Researcher: The surface this nanobody covers on its target, a DUF2155 domain-containing protein from Alphaproteobacteria, takes in strands bearing aromatic side chains, a short helix and several loops.

The target sequence is: MRAFWLTLGLCLAAGAGAAQEVATVAQGAILRGLDKINGQASDLDLANGEMGAFGTLDVELGECRYPEGNPAGDSYAYLTIREQNGGAVVFSGWMLASSPALNALEHARYDIWVLRCKI

The starting nanobody is: QVQLQESGGGLVQAGGSLRLSCAASGFTDKPDIMGWYRQAPGKEREFVAAINTGGRADYADSVKGRFTISRDNAKNTVYLQMNSLKPEDTAVYYCAAILMWGRDFAVYWGQGTQVTVSS

Folding the sequences together gives this model.
């Protein structure tokens, strides 16, 4: 009886805490754009803070971060995407390379998503 | 203190099923994304599935059609139903919670739960 509940108590004490990931800021990101009307795709290679164009959109990379010690684990990119010529912001937020559909650009013609950080 | 408590791991024969749970507690706000990653011996941690607060889910190609992620926002709990398990699914499965605030974010990891699929 003594060994049973000592073993059970120890197991319960070991399992509860969460560890915050240490994320490293990368040099930039590789993004992919798709024009859903003509089927054309191309990559955008942006440094942190750099802006590029895809179709009628301007795409700004704020920064890309990746898990320290595990860069294949995921890539997280902060994007601001707007219609050209001072038009509306159509996306602002973090995208995940592992799951691009979760925080996707909602646009009738274009898809844009993060492929990976530039390390 | 924030906590991610995983349960439901274990040993199962190929073709079998397991259901993982991860309860999040201590977070001031609901995590924007909850999900599962896994790490097999000698490999890097890889994405399995994730789900946002709106119920949109995304999956790694290797698990589509076999695994289903779901979320109870009121309990801050995420579930992974794993069907048709294969020996290749053997890994430590880690719960992840992702919070996003404007231009910042944080990722928290649970302790992991072992899933072993025997042939």
């Amino acid at each position: 009886m003594r060994a049973f509940w000592l073993t059970l108590g120890l197991c319960l004490a070991a399992g509860a805490g969460a560890a915050q990931e240490v994320a490293t800021v990368a040099q930039g990101a590789i993004l992919r754009g798709l024009d859903k009307i003509n089927g054309q795709a191309s990559d955008l290679d942006l440094a942190n803070g750099e802006m590029g164009a895809f179709g009628t959109l301007d795409v700004e990379l704020g920064e890309c971060r990746y898990p320290e010690g595990n860069p294949a684990g995921d890539s997280y990119a902060y994007l601001t995407i707007r219609e050209q010529n001072g038009g509306a912001v159509v996306f602002s937020g973090w995208m995940l390379a592992s799951s691009p559909a979760l925080n996707a650009l909602e646009h009738a013609r274009y898809d844009i998503w993060v492929l990976r950080c530039k390390i | 203190q924030v906590q991610l408590q995983e349960s439901g791991g274990g040993l199962v024969q190929a073709g079998g099923s397991l259901r993982l749970s991860c309860a999040a507690s201590g977070f001031t706000d609901k995590p924007d994304i909850m999900g599962w990653y896994r790490q097999a011996p000698g490999k890097e941690r890889e994405f399995v599935a994730a789900i946002n607060t709106g119920g949109r889910a995304d999956y790694a190609d290797s698990v589509k059609g076999r695994f289903t992620i779901s979320r109870d926002n009121a309990k801050n709990t995420v579930y992974l139903q794993m069907n048709s398990l294969k020996p290749e699914d053997t890994a430590v499965y880690y719960c992840a919670a992702i919070l996003m605030w404007g231009r910042d974010f944080a990722v928290y990891w649970g302790q992991g739960t072992q899933v072993t699929v025997s042939s």

How should I read the comparisons between mutants?

Modeller: Each is judged against the current lead, initially the starting nanobody. All structures and binding effects here are computed predictions, not experimental results.

Researcher: What does V107A do in the binder's CDR3?

Modeller: It is predicted to be harmless, but no gain, so Val107 stays. Alanine gives up contact with target Tyr76 while keeping the main-chain hydrogen bond to target Glu21, which suggests that the backbone matters most here.

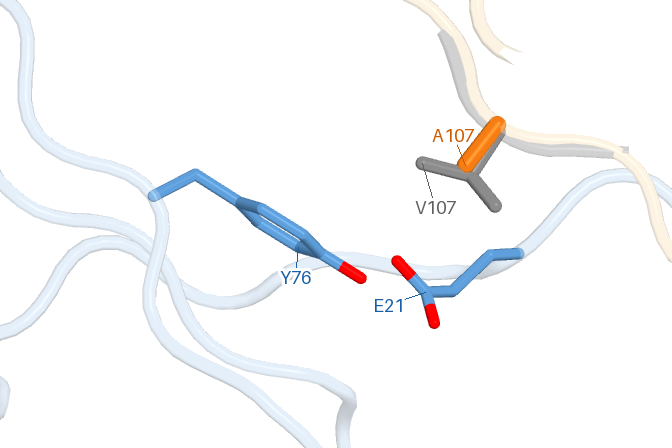
V107A beside target Glu21 and Tyr76, with the old side chain gray, the new one orange and target residues blue. Dashes in these pictures mark polar contacts in a single prediction; only those that persist from model to model count as bonds in the text.

Researcher: And F105L, in the same loop?

Modeller: Predicted affinity is higher, and this mutant becomes the current lead. Like phenylalanine, leucine lies against target Tyr76 and Trp94. Binder Ile98 now reaches target Leu96, and the backbone of binder Arg103 bonds to target Arg65, so the smaller hydrophobe may let the loop settle closer.

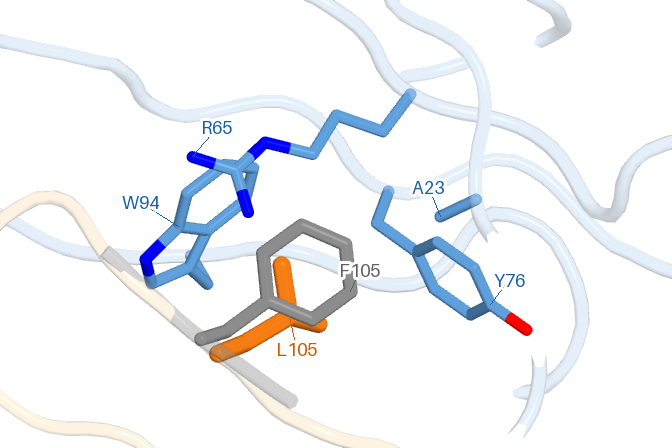
F105L with target Arg65, Tyr76 and Trp94.

Researcher: What about D58L in CDR2?

Modeller: That swap is predicted to be harmful. Leucine still touches target Ser99, Ala101 and Leu102, but cannot make aspartate's hydrogen bond to the Ala101 backbone in the helix, a likely cost. Binder Tyr37 also loses its bond to target Asp74.

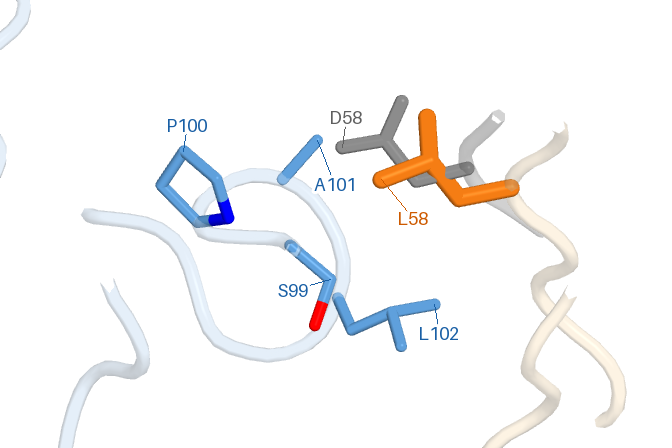
D58L with target Ser99, Ala101 and Leu102.

Researcher: How does Y108A fare in CDR3?

Modeller: Predicted affinity is lower. Tyrosine spans target Ala18 and Gln20, whereas alanine reaches only Gln20, and binder Val2 loses its main-chain bond to Ala18. The ring probably helps hold this target loop against the nanobody.

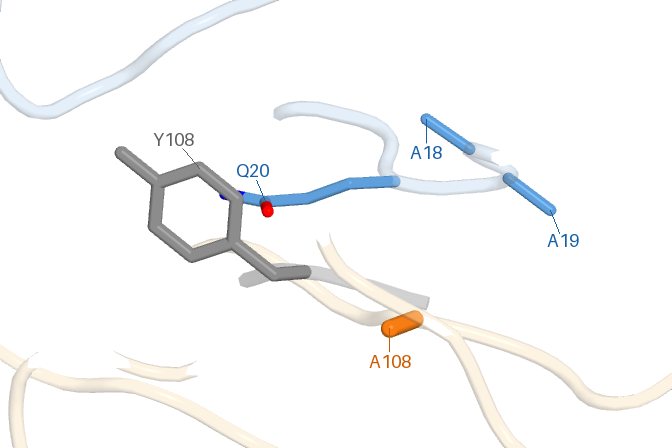
Y108A with target Ala18, Ala19 and Gln20.

Researcher: What happens with D58E?

Modeller: It is predicted to be beneficial and joins F105L in the current lead. Glutamate keeps aspartate's contacts, including the bond to the target's Ala101 backbone. Binder Arg56 comes to rest against Ala101 but loses its salt bridge to target Glu106. The longer acid may reach the helix more comfortably, though the contacts don't clearly explain the gain.

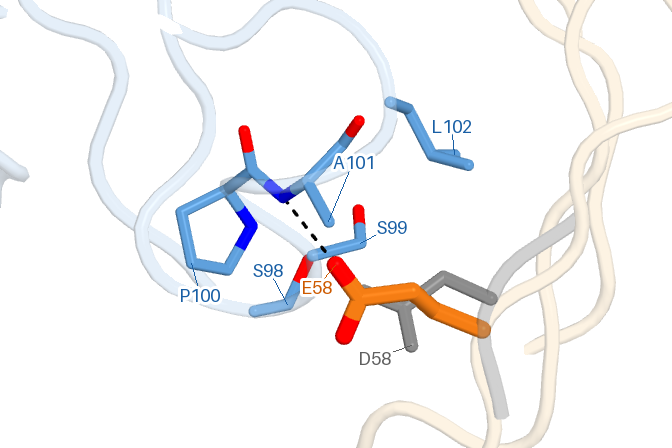
D58E with the target stretch from Ser98 to Leu102.

Researcher: And R103P in CDR3?

Modeller: The swap is predicted to be neutral and is not carried forward. Proline touches target Tyr78 as arginine does, so in this setting the positive charge seems dispensable.

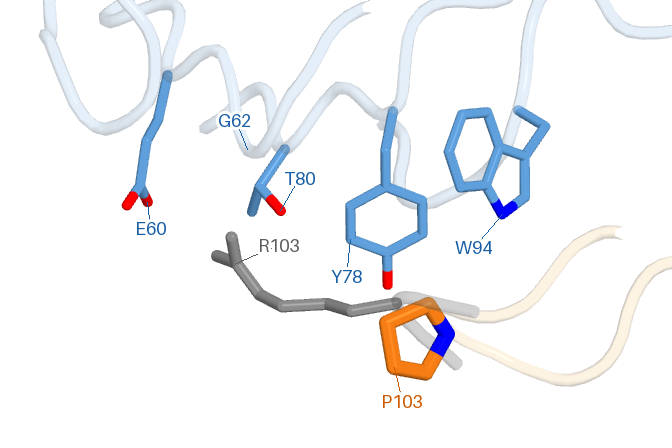
R103P with target Tyr78, Thr80 and Trp94.

Researcher: What does L105T do?

Modeller: Predicted affinity is far lower. Threonine still meets target Trp94, but the contact with target Tyr76 and a backbone bond to target Arg65 both go. A short, polar side chain seems a poor match for an aromatic patch that leucine and phenylalanine can both span.

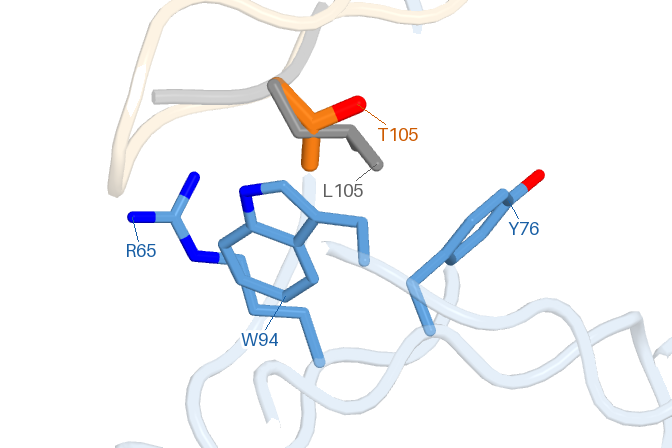
L105T with target Arg65, Tyr76 and Trp94.

Researcher: How about M100N, also in CDR3?

Modeller: It is predicted to be deleterious. Methionine rests against target Trp94, while asparagine only grazes it. The shorter amide probably leaves the tryptophan's nonpolar face less well covered.

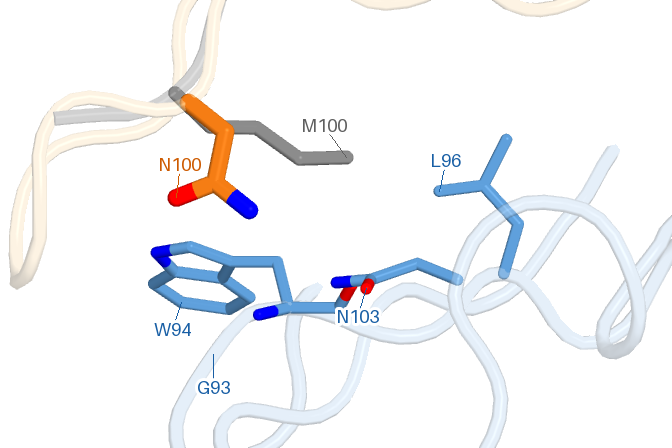
M100N with target Gly93, Trp94 and Asn103.

Researcher: And V107Y?

Modeller: This mutant is predicted to be very harmful. Tyrosine keeps valine's contacts with target Glu21 and Tyr76, but the backbones of binder Gly102 and Leu105 lose their bonds to target Trp94 and Arg65, respectively. Since alanine is tolerated here, the likely trouble is bulk displacing the rest of CDR3.

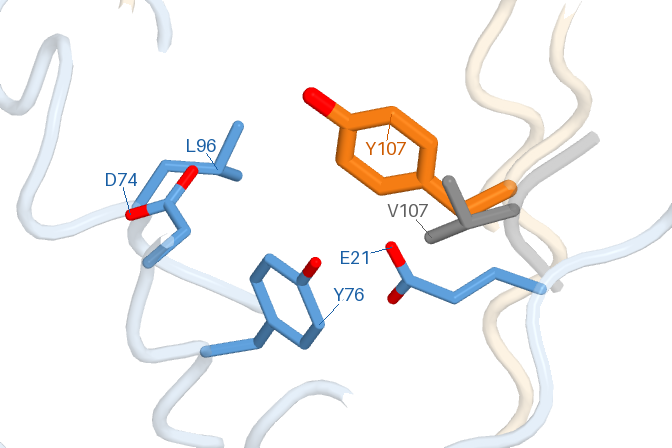
V107Y with target Glu21, Asp74 and Tyr76.

Researcher: What about I98F, near the start of CDR3?

Modeller: It is predicted to be helpful, so the current lead now carries D58E/I98F/F105L. Isoleucine touches target Leu96, and phenylalanine extends to target Tyr76 as well, plausibly filling hydrophobic space between these strand residues. The backbone of binder Arg45 also gains a hydrogen bond to target Asn70.

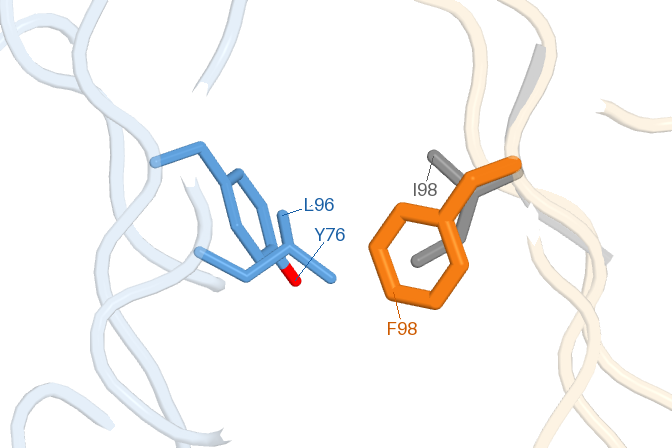
I98F with target Tyr76 and Leu96.

Researcher: How does A57W fare in CDR2?

Modeller: Predicted affinity is about the same, and Ala57 stays. Neither side chain does more than brush target Leu102, so the large ring apparently finds little to grip. Neighbouring binder Arg56 loses its close fit with target Ala101 and Leu102 at no evident cost.

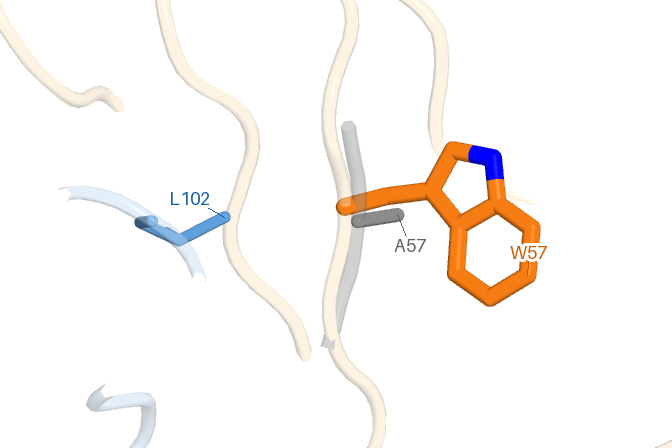
A57W with target Leu102.

Researcher: And G102R in CDR3?

Modeller: That is predicted to be neutral, leaving the current lead unchanged. Glycine's backbone bond to target Trp94 disappears, and arginine hardly engages the surface. The backbone of binder Arg103 bonds to Trp94 instead, which may compensate.

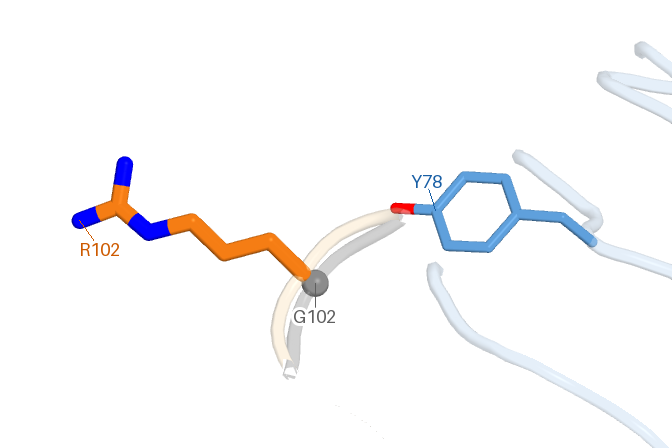
G102R with target Tyr78.

Researcher: What does I33W do in CDR1?

Modeller: Predicted affinity is lower. Isoleucine bridges target Leu96 and Leu102, but tryptophan keeps only Leu102. Framework contacts shift too, with binder Tyr37 trading its bond to target Asp74 for bonds to target Ser98 and Ser99. The ring may be too large to sit between the leucines.

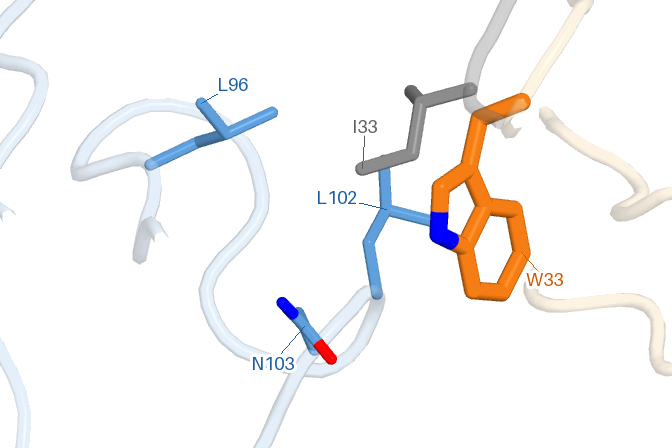
I33W with target Leu96, Leu102 and Asn103.

Researcher: How about A106V in CDR3?

Modeller: It is predicted to be harmless, without displacing the current lead. Valine leans on target Gln20, which alanine scarcely reaches, and binder Gln3 meets target Ala16. These extra loop contacts appear to add little.

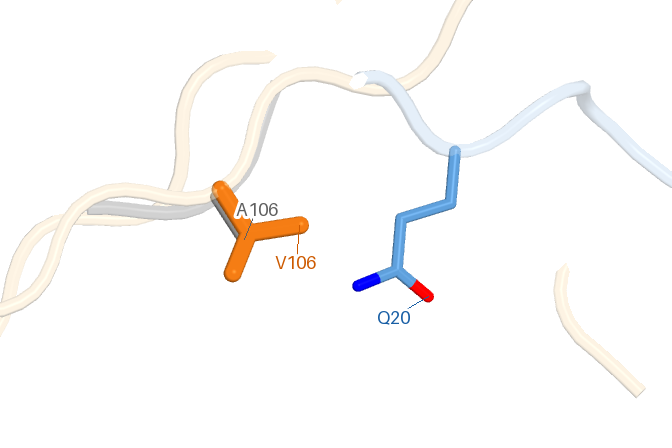
A106V with target Gln20.

Researcher: And M100F?

Modeller: Predicted affinity is essentially unchanged, so Met100 stays. Phenylalanine covers target Trp94 as methionine does. Taken with the asparagine mutant, this suggests a need for a sizeable hydrophobe, whether aromatic or not.

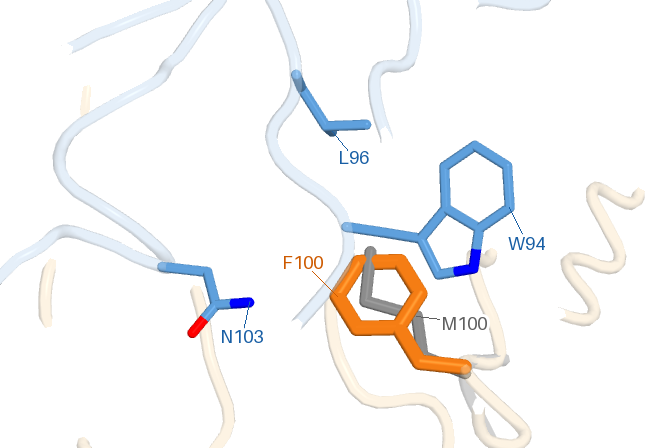
M100F with target Trp94, Leu96 and Asn103.

Researcher: What happens with R56V in CDR2?

Modeller: The swap is predicted to be neutral and is not kept. Valine retains contact with target Leu102 but loses both the packing and the hydrogen bond that arginine makes at target Ala101. Those interactions seem to contribute little from this position.

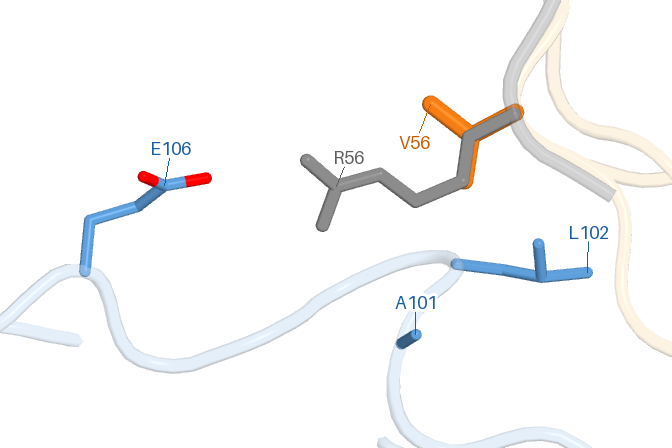
R56V with target Ala101, Leu102 and Glu106.

Researcher: What about E58W?

Modeller: It is predicted to be deleterious. Tryptophan adds contact with target Pro100 and bonds to the backbone of target Ser98, but gives up the bond to target Ala101. A carboxylate can accept a hydrogen bond from an exposed backbone amide at the start of a helix, and broader contact apparently cannot replace that.

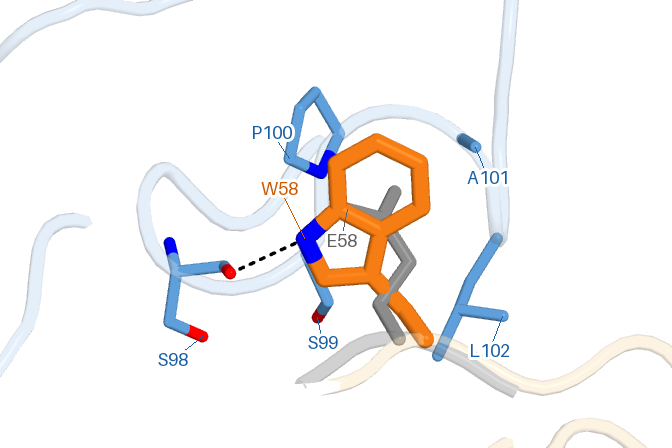
E58W with target Ser98, Pro100 and Ala101.

Researcher: How does R103P fare with Phe98 in the binder?

Modeller: Here it is predicted to be harmful, although it is neutral alongside Ile98. Proline keeps arginine's contact with target Tyr78 and even adds a backbone bond to target Trp94, so the contacts don't explain the drop. Tolerance of a rigid proline may depend on the rest of the loop.

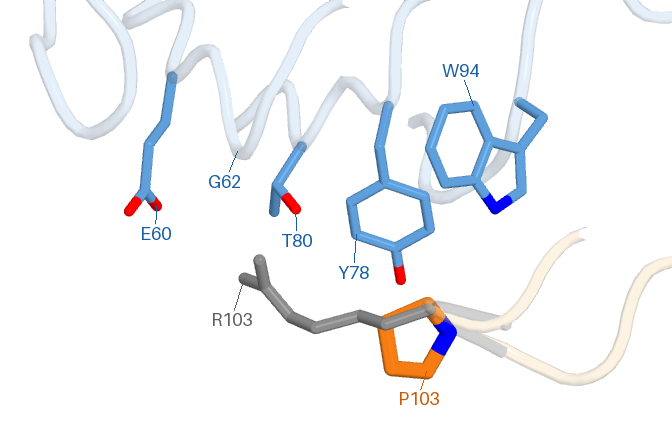
R103P in the Phe98 binder, with target Tyr78, Thr80 and Trp94.

Researcher: And E58L?

Modeller: Predicted affinity is much lower. Leucine stays against target Ser99, Ala101 and Leu102 but loses the hydrogen bond to the Ala101 backbone, and binder Arg56 no longer sits snugly on Ala101. Every hydrophobic swap at position 58 loses that bond and fares worse, which points to it as the cause.

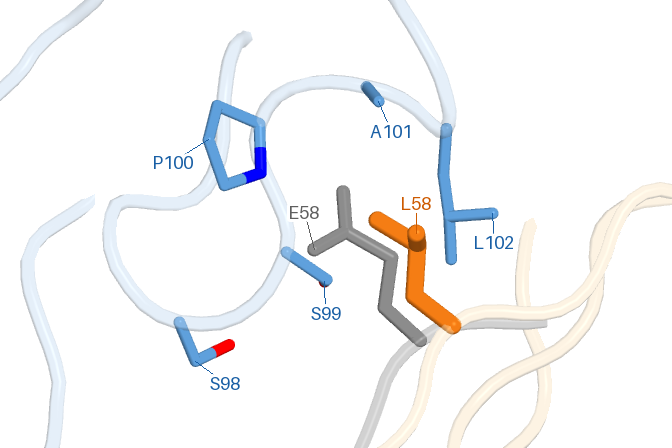
E58L with target Ser99, Ala101 and Leu102.

Researcher: Which mutant ranks highest overall?

Modeller: D58E/I98F/F105L does. Its predicted affinity is far higher than the starting nanobody's, and its interface is modelled with confidence.

Its sequence is: QVQLQESGGGLVQAGGSLRLSCAASGFTDKPDIMGWYRQAPGKEREFVAAINTGGRAEYADSVKGRFTISRDNAKNTVYLQMNSLKPEDTAVYYCAAFLMWGRDLAVYWGQGTQVTVSS

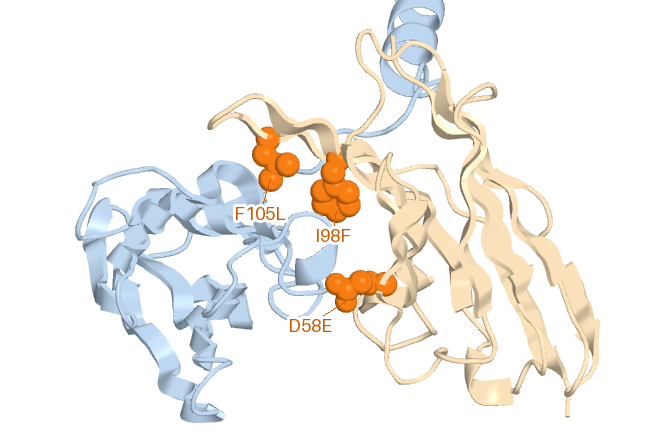
The whole complex, with the target pale blue, the binder pale orange and the D58E/I98F/F105L side chains as orange spheres.

Researcher: What does this target want from a binder?

Modeller: The predictions favor well-sized hydrophobes over target Tyr76, Trp94 and Leu96: phenylalanine at binder position 98, leucine at 105, methionine or phenylalanine at 100, and isoleucine at 33. At binder position 58 they favor an acid, preferably glutamate, bonded to the target's Ala101 backbone. Along the target loop from Ala18 to Glu21, they favor main-chain pairing, with binder Tyr108 retained and a small residue at 107.

They disfavor short polar residues at binder positions 100 and 105, large rings at 33 and 107, and hydrophobes at 58, while proline at 103 is a risk. Binder positions 56, 57, 102 and 106 each tolerate the one swap tried, with no predicted gain.